The binder covers a patch of strands and an adjoining loop on a PilZ domain protein from Posidoniimonas corsicana. The patch offers hydrophobic side chains, exposed backbone groups and several arginines, and the binder is a 63-residue miniprotein with four helices.

Target sequence: MISELWESVVEETQLPPGEENSYFKRSGIMPTAYDERRRHRRFYYRTPAVLRVGDVEPVLLGAYCRDISRNGMGLLSPRQFLPLQQARLIISESQWYDLRVRWCRRLGEQCYHVGCDFDTQEEGGPGLW

Starting binder: HLTKAEKLLLELVKSNPTWKDILKALKKHGVSIEEFAKAVKKYSGPGWSYDETLEQLKEVEKQ

Modelled complex:
């Protein structure tokens, strides 16, 4: 994790009450909902990350990865996002993903569940695949 | 065929707007919060809540 980026984070996600001790313990293949049509498998992917938003005057947010699949990622963010909005999720100096927001749902104060597709099919693509 | 709200949404997604920034832009362009929430829902995937977008904008409007 890049400590210098974390020093510049302006807002951090608050995990929902009761999940602080368990959030990072989930692993493996995520269960599929009963009525969900088959798509790519999703895996638990629970780690802190810095979310960079904007090009000219970027804002850095403290986020948590939630899950990952071939086509995208779910994450927790301290702020809402608009659909189609772009961001870069940075886990380490060598591990980052360019994302485009598909949907966003508020879970609580300073906690939004954001569903994203990978924004490019070039570099940074589905490396965990 | 895009509404004014939809055009504004597509412009706003190019930057890093807060809800306050969004509300300011809506007032400047004569777009209601209801029209904007519908535009957000149209471009969103499943699970996006029109009511939550509307509620957030109404909360900022009180400030």
């Amino acid at each position: 994790m890049i400590s210098e980026l974390w020093e510049s984070v302006v807002e951090e996600t608050q995990l929902p009450p009761g999940e602080e001790n368990s959030y990072f313990k989930r692993s493996g293949i995520m269960p599929t909902a009963y009525d969900e049509r088959r798509r790519h498998r999703r895996f638990y992917y629970r780690t802190p990350a810095v979310l960079r938003v904007g090009d000219v005057e970027p804002v850095l947010l403290g986020a948590y990865c939630r899950d990952i699949s071939r086509n995208g990622m779910g994450l927790l963010s301290p702020r809402q996002f608009l659909p189609l909005q772009q961001a870069r999720l940075i886990i380490s100096e060598s591990q980052w993903y360019d994302l485009r927001v598909r949907w966003c749902r508020r879970l609580g104060e300073q906690c939004y569940h954001v569903g994203c597709d990978f924004d490019t099919q070039e570099e940074g693509g589905p490396g965990l695949w | 065929h895009l509404t004014k709200a939809e055009k504004l949404l597509l412009e706003l997604v190019k930057s890093n707007p807060t809800w306050k920034d969004i509300l300011k832009a809506l007032k400047k362009h004569g777009v209601s919060i209801e029209e904007f929430a519908k535009a957000v829902k149209k471009y969103s995937g499943p699970g996006w809540s029109y009511d939550e977008t509307l509620e957030q904008l109404k909360e900022v409007e009180k400030q």

All structures and effects on binding described here are computed predictions, not laboratory measurements.

At the start, binder residues Leu9, Val13, Ile22 and Phe36 gather around target Leu82, while binder Val40, Tyr43 and Ser44 meet target Pro83. The binder's fourth helix and the loop before it lie against the target strand from Arg102 to Arg106. Each step alters the parent sequence, meaning the best design so far, and is compared with it.

## Step 1: Asn16His/Glu52Trp

Binder Asn16, in a loop, rests against target Val53 and Val59, and Glu52, in helix 4, hydrogen-bonds to the backbone of target Arg106. The variant is predicted to bind more loosely than the parent sequence and is set aside. No reliable pose emerges, so neither change can be singled out.

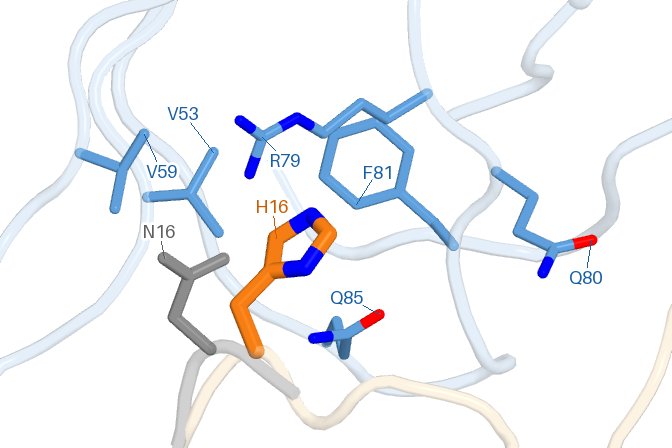
Asn16His near target Val53, Val59 and Gln80, with the old side chain gray, the new one orange and target residues blue. Throughout, dashed lines are the polar contacts of just the one model drawn; only those that persist from model to model count as bonds in the text.

## Step 2: Gly45Asp

Binder Gly45, in the loop before helix 4, shares a backbone-to-backbone hydrogen bond with target Arg102. Modelling suggests better binding, and Gly45Asp enters the parent sequence. Aspartate keeps that bond and adds a salt bridge to the same arginine, the likely source of the gain. Nearby, binder Ser49 gains a hydrogen bond to the backbone of target Cys104, and binder Trp48 trades contacts with target Leu82, Pro83 and Cys104 for Arg105.

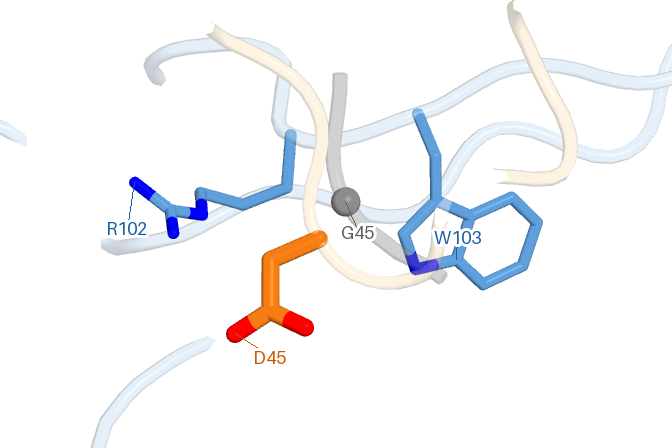
Gly45Asp beside target Arg102 and Trp103.

## Step 3: Tyr43Met/Trp48Tyr

Binder Tyr43, in helix 3, covers target Pro83 and Leu84, while Trp48, in helix 4, lies against target Trp103 and Arg105. With both replaced, predicted binding drops sharply, and the pair is discarded. The binder cannot be placed with confidence. One or both original rings probably supply packing surface that the smaller replacements lack.

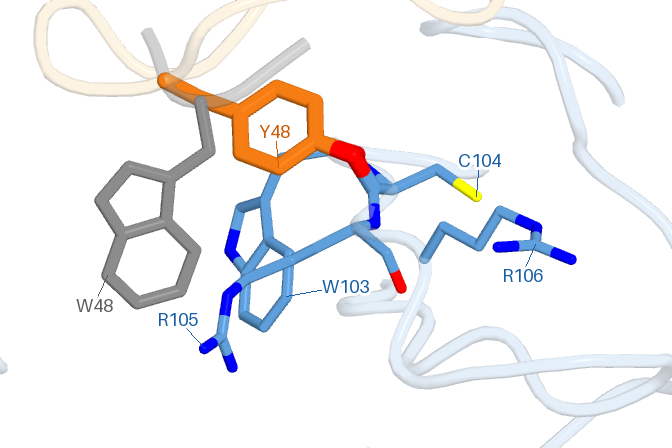
Trp48Tyr against the target strand from Trp103 to Arg106.

## Step 4: Glu52Asp

Binder Glu52 leans on target Arg106 and hydrogen-bonds to its backbone. The prediction is a looser binder than the parent sequence, so glutamate stays. Asp52 only grazes target Arg105, and the hydrogen bond from binder Ser49 is lost too. Since the charge is unchanged, the shorter reach is the likely problem.

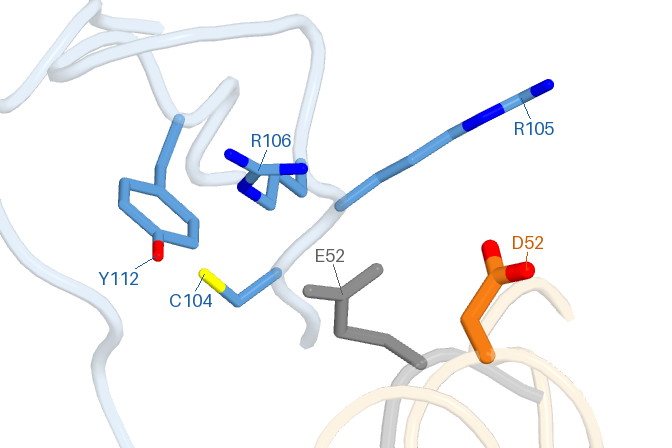
Glu52Asp near target Arg105, Arg106 and Tyr112.

## Step 5: Ser15Gly

Binder Ser15, in the loop after helix 1, hydrogen-bonds through its backbone to target Gln85. The calculation suggests essentially unchanged binding, and the parent sequence keeps serine. Glycine makes the same bond, which plausibly explains why the side chain is dispensable.

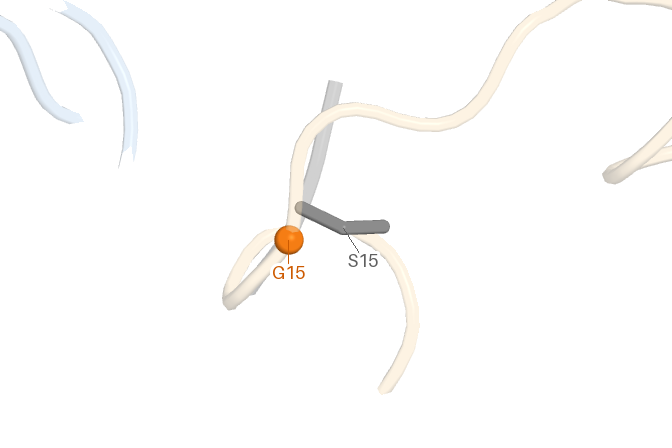
Ser15Gly, with no target residue close enough to draw.

## Step 6: Thr18Phe

Binder Thr18, in the same loop, makes only glancing contact with target Gln80. Binding falls steeply in the model, and the change is dropped. Phe18 reaches target Arg79, but binder Trp48 loses target Arg105 and binder Ser49 loses its hydrogen bond. Accommodating the ring may shift the binder at the expense of contacts elsewhere.

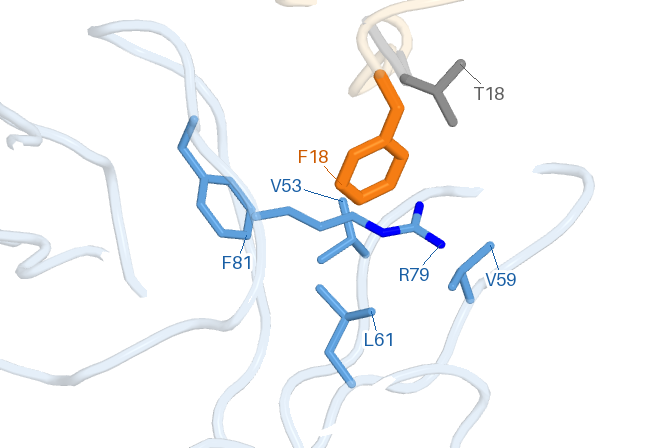
Thr18Phe near target Arg79 and Phe81, with the old binder laid onto the new pose.

## Step 7: Val13Thr/Ser49Asp

Binder Val13, in helix 1, contacts target Leu82 and Gln85, and Ser49, in helix 4, bonds to the backbone of target Cys104. This variant is expected to bind far more loosely than the parent sequence and is not kept. Thr13 retains valine's contacts, while Asp49 loses the hydrogen bond. A hydroxyl in a hydrophobic cluster or a carboxylate without a partner could each be costly, and the step does not separate them.

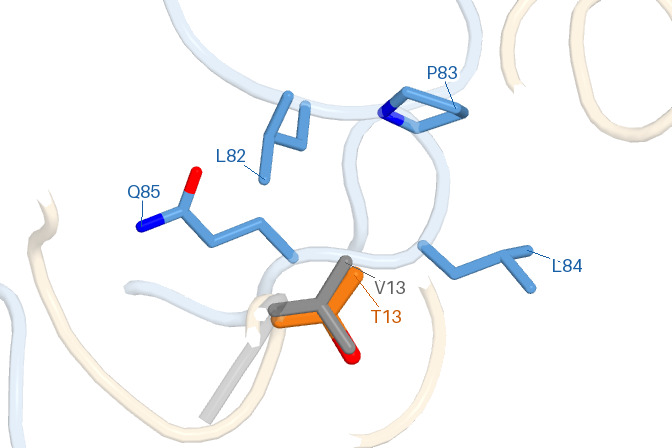
Val13Thr beside target Leu82, Leu84 and Gln85.

## Step 8: Leu12Val

Binder Leu12, in helix 1, just brushes target Leu82. Modelling points to poorer binding, so leucine remains. Val12 is equally peripheral, but binder Ile22 and Phe36 lose their hold on target Leu82 as binder Trp19 gains one. Leu12 may help by positioning its neighbours.

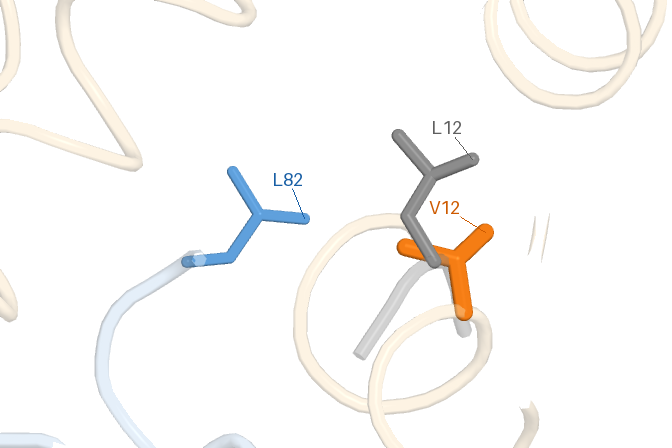
Leu12Val near target Leu82.

## Step 9: Leu9Lys

Binder Leu9, also in helix 1, sits directly against target Leu82. Predicted binding drops a long way, and the parent sequence stands. There is no trustworthy pose to inspect, but a charged amine is probably expensive to bury in this hydrophobic cluster, where it must give up its surrounding water.

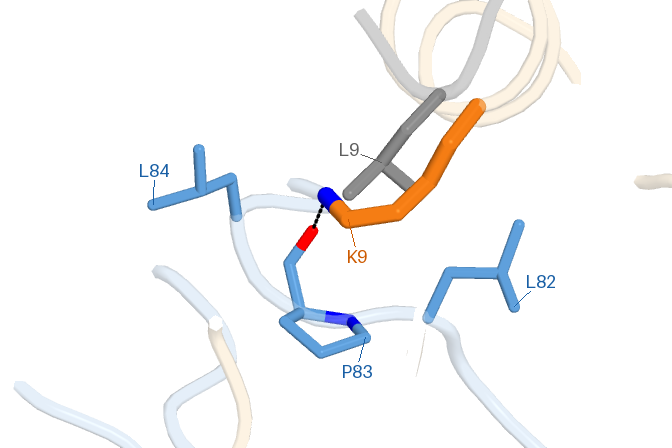
Leu9Lys near target Leu82, Pro83 and Leu84.

## Step 10: Val40Phe/Ser44Asn

Binder Val40 and Ser44, a turn apart in helix 3, both touch target Pro83, and the serine also bonds to the backbone of target Arg102. The computed result is a much looser binder, and neither change is retained. The pose is uncertain. Both replacements are larger, so crowding around the proline is plausible, though either could be responsible.

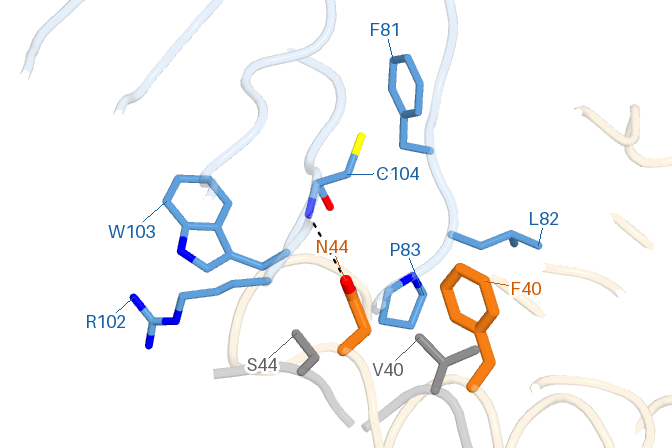
Val40Phe and Ser44Asn near target Pro83 and Arg102.

## Step 11: Glu52Lys

This change reverses the charge of binder Glu52, which contacts target Arg106 and bonds to its backbone. The prediction suggests much poorer binding, and glutamate is kept. Lys52 merely skims target Gln80, Arg105 and Arg106, and binder Trp48 loses target Trp103. Lysine's charged amine cannot accept a hydrogen bond and is probably repelled by the arginines.

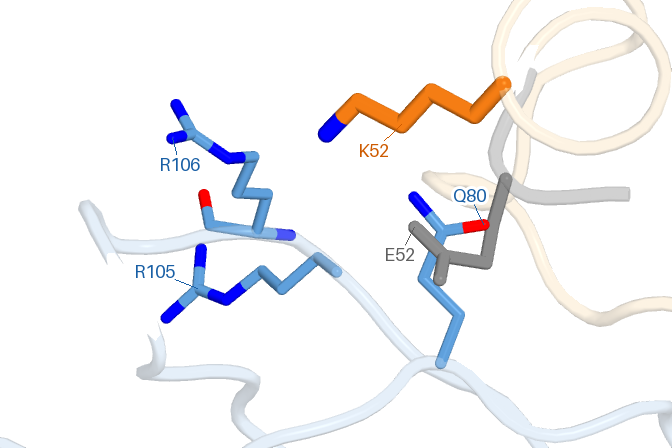
Glu52Lys near target Gln80, Arg105 and Arg106, with the old binder laid onto the new pose.

## Step 12: Lys14Met/Thr18Tyr

Binder Lys14, at the end of helix 1, lightly touches target Asp55, as binder Thr18 does target Gln80. Modelled binding falls sharply, and the pair is rejected. No dependable pose is found. Together with Thr18Phe, this hints that position 18 tolerates aromatic rings poorly, although losing the lysine may also matter.

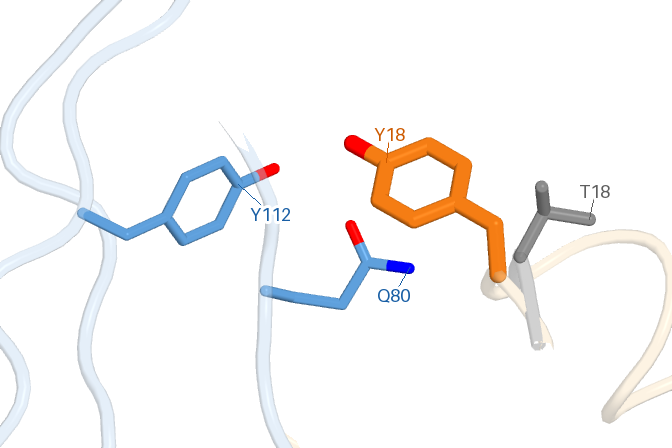
Thr18Tyr near target Gln80 and Tyr112, with the variant laid onto the earlier design's pose.

## Step 13: Pro46Asn

Binder Pro46, in the loop before helix 4, rests on target Trp103. The variant is predicted to bind more tightly and becomes the parent sequence. Asn46 has little contact with that tryptophan, which binder Ser44 now meets, and the hydrogen bonds from binder Asp45 and Ser49 to the target backbone disappear. The contacts do not readily explain the gain, though removing proline's constraint may let the loop settle better.

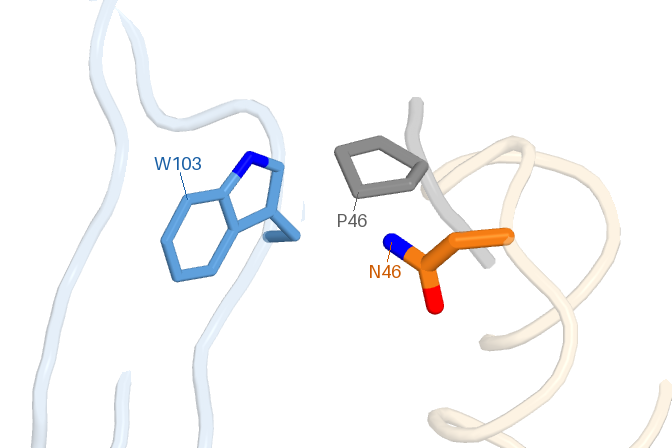
Pro46Asn beside target Trp103.

## Step 14: Leu10Lys

Binder Leu10, in helix 1, scarcely reaches target Leu84. Modelling suggests far poorer binding, so leucine stays. Lys10 lies against that target leucine, but binder Pro17 loses its backbone hydrogen bond to target Gln80, and binder Glu52 loses its bond to target Arg106. Leu10 may support the binder's own helical packing in a way that lysine cannot.

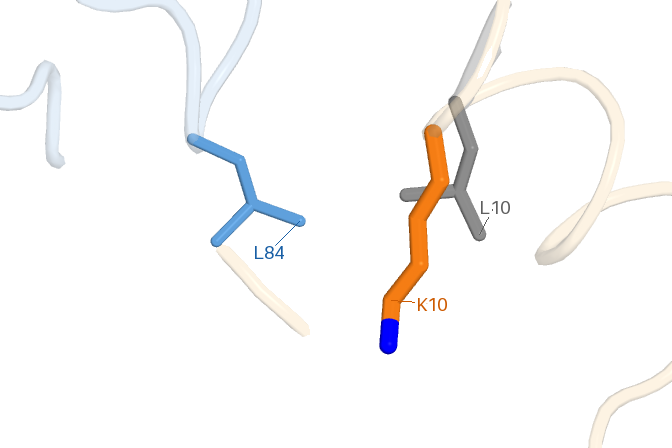
Leu10Lys beside target Leu84.

## Step 15: Val13Ile/Asn16Phe

Binder Val13 contacts target Leu82 and Gln85, while binder Asn16 now touches target Val53 and bonds to the backbone of target Gln80. Predicted binding rises, and both changes join the parent sequence. Ile13 keeps valine's contacts and adds target Leu84. Phe16 gives up the hydrogen bond but spreads across target Val53, Val59, Leu61, Arg79 and Phe81. Burying more hydrophobic surface is the likely benefit, though each change's share is unknown.

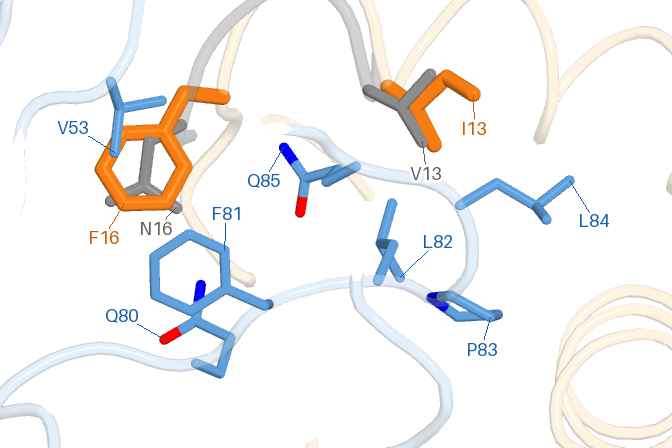
Val13Ile and Asn16Phe near target Val53, Phe81, Leu82 and Leu84.

## Step 16: Thr53Val

Binder Thr53, in helix 4, has no consistent contact with the target. The variant is expected to bind far more loosely than the parent sequence and is discarded. The new valine has no lasting target contact either, and binder Asp45 even regains a salt bridge to target Arg102 that the parent sequence now lacks. The contacts leave this result unexplained.

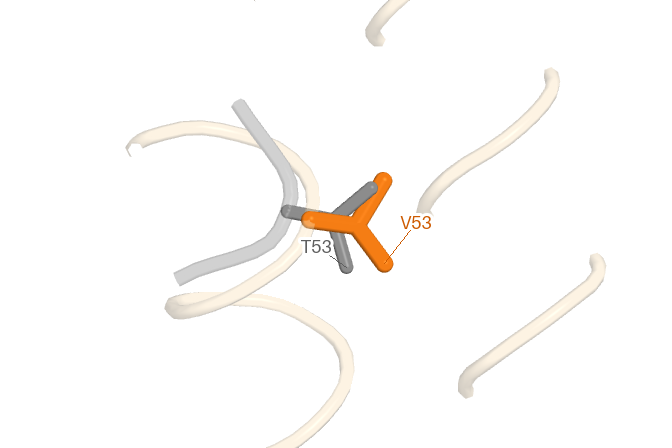
Thr53Val, with no target residue near enough to show.

## Step 17: Gln56Glu/Val60Glu

In helix 4, binder Gln56 grazes target Arg106 and Tyr112, while binder Val60 makes no persistent target contact. The calculation suggests poorer binding, and the parent sequence is unchanged. Neither glutamate gains a partner. Binder Asp45 recovers its salt bridge, but binder Glu52 loses its bond to target Arg106, perhaps because the added negative charge unsettles the helix.

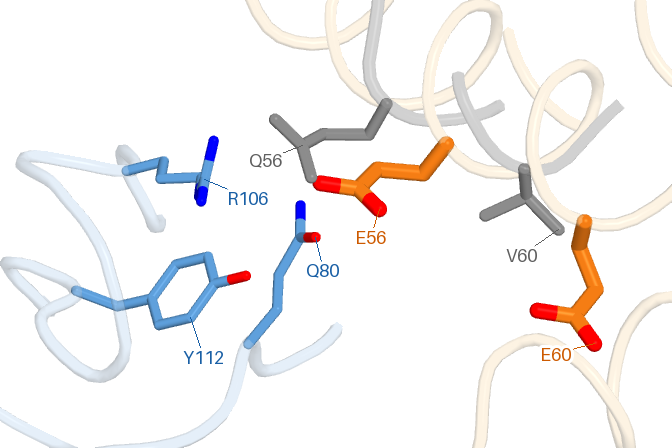
Gln56Glu and Val60Glu with target Gln80, Arg106 and Tyr112.

## The resulting design

The best design carries Val13Ile/Asn16Phe/Gly45Asp/Pro46Asn. It is predicted to bind far better than the starting binder, and its interface is modelled with confidence.

Final binder: HLTKAEKLLLELIKSFPTWKDILKALKKHGVSIEEFAKAVKKYSDNGWSYDETLEQLKEVEKQ

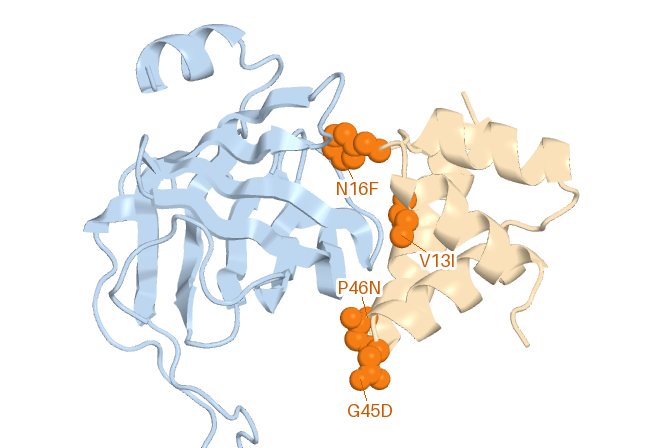
The whole final complex, with the target pale blue, the binder pale orange and side chains that differ from the start as orange spheres.

## What this target wants

The predictions favor a hydrophobic centre, with binder Leu9, Ile13, Ile22 and Phe36 around target Leu82, and binder Val40 and Tyr43 over target Pro83. Binder Phe16, favored together with Ile13, extends this cover toward target Val53, Val59 and Leu61.

Along the target's arginine-rich strand, the favored design places the broad ring of Trp48 and, at position 52, an acid long enough to reach the backbone of target Arg106. Aspartate at binder position 45 and asparagine at 46 also improve predicted binding, although the aspartate's salt bridge does not persist in the final model.

The predictions argue against lysine at binder positions 9, 10 and 52, shorter side chains at 12 and 52, an aromatic ring at 18 and valine at 53. Paired changes also caution against enlarging 40 and 44 or shrinking 43 and 48. Even binder residues with little or no target contact, such as Leu10, Leu12 and Thr53, appear worth preserving.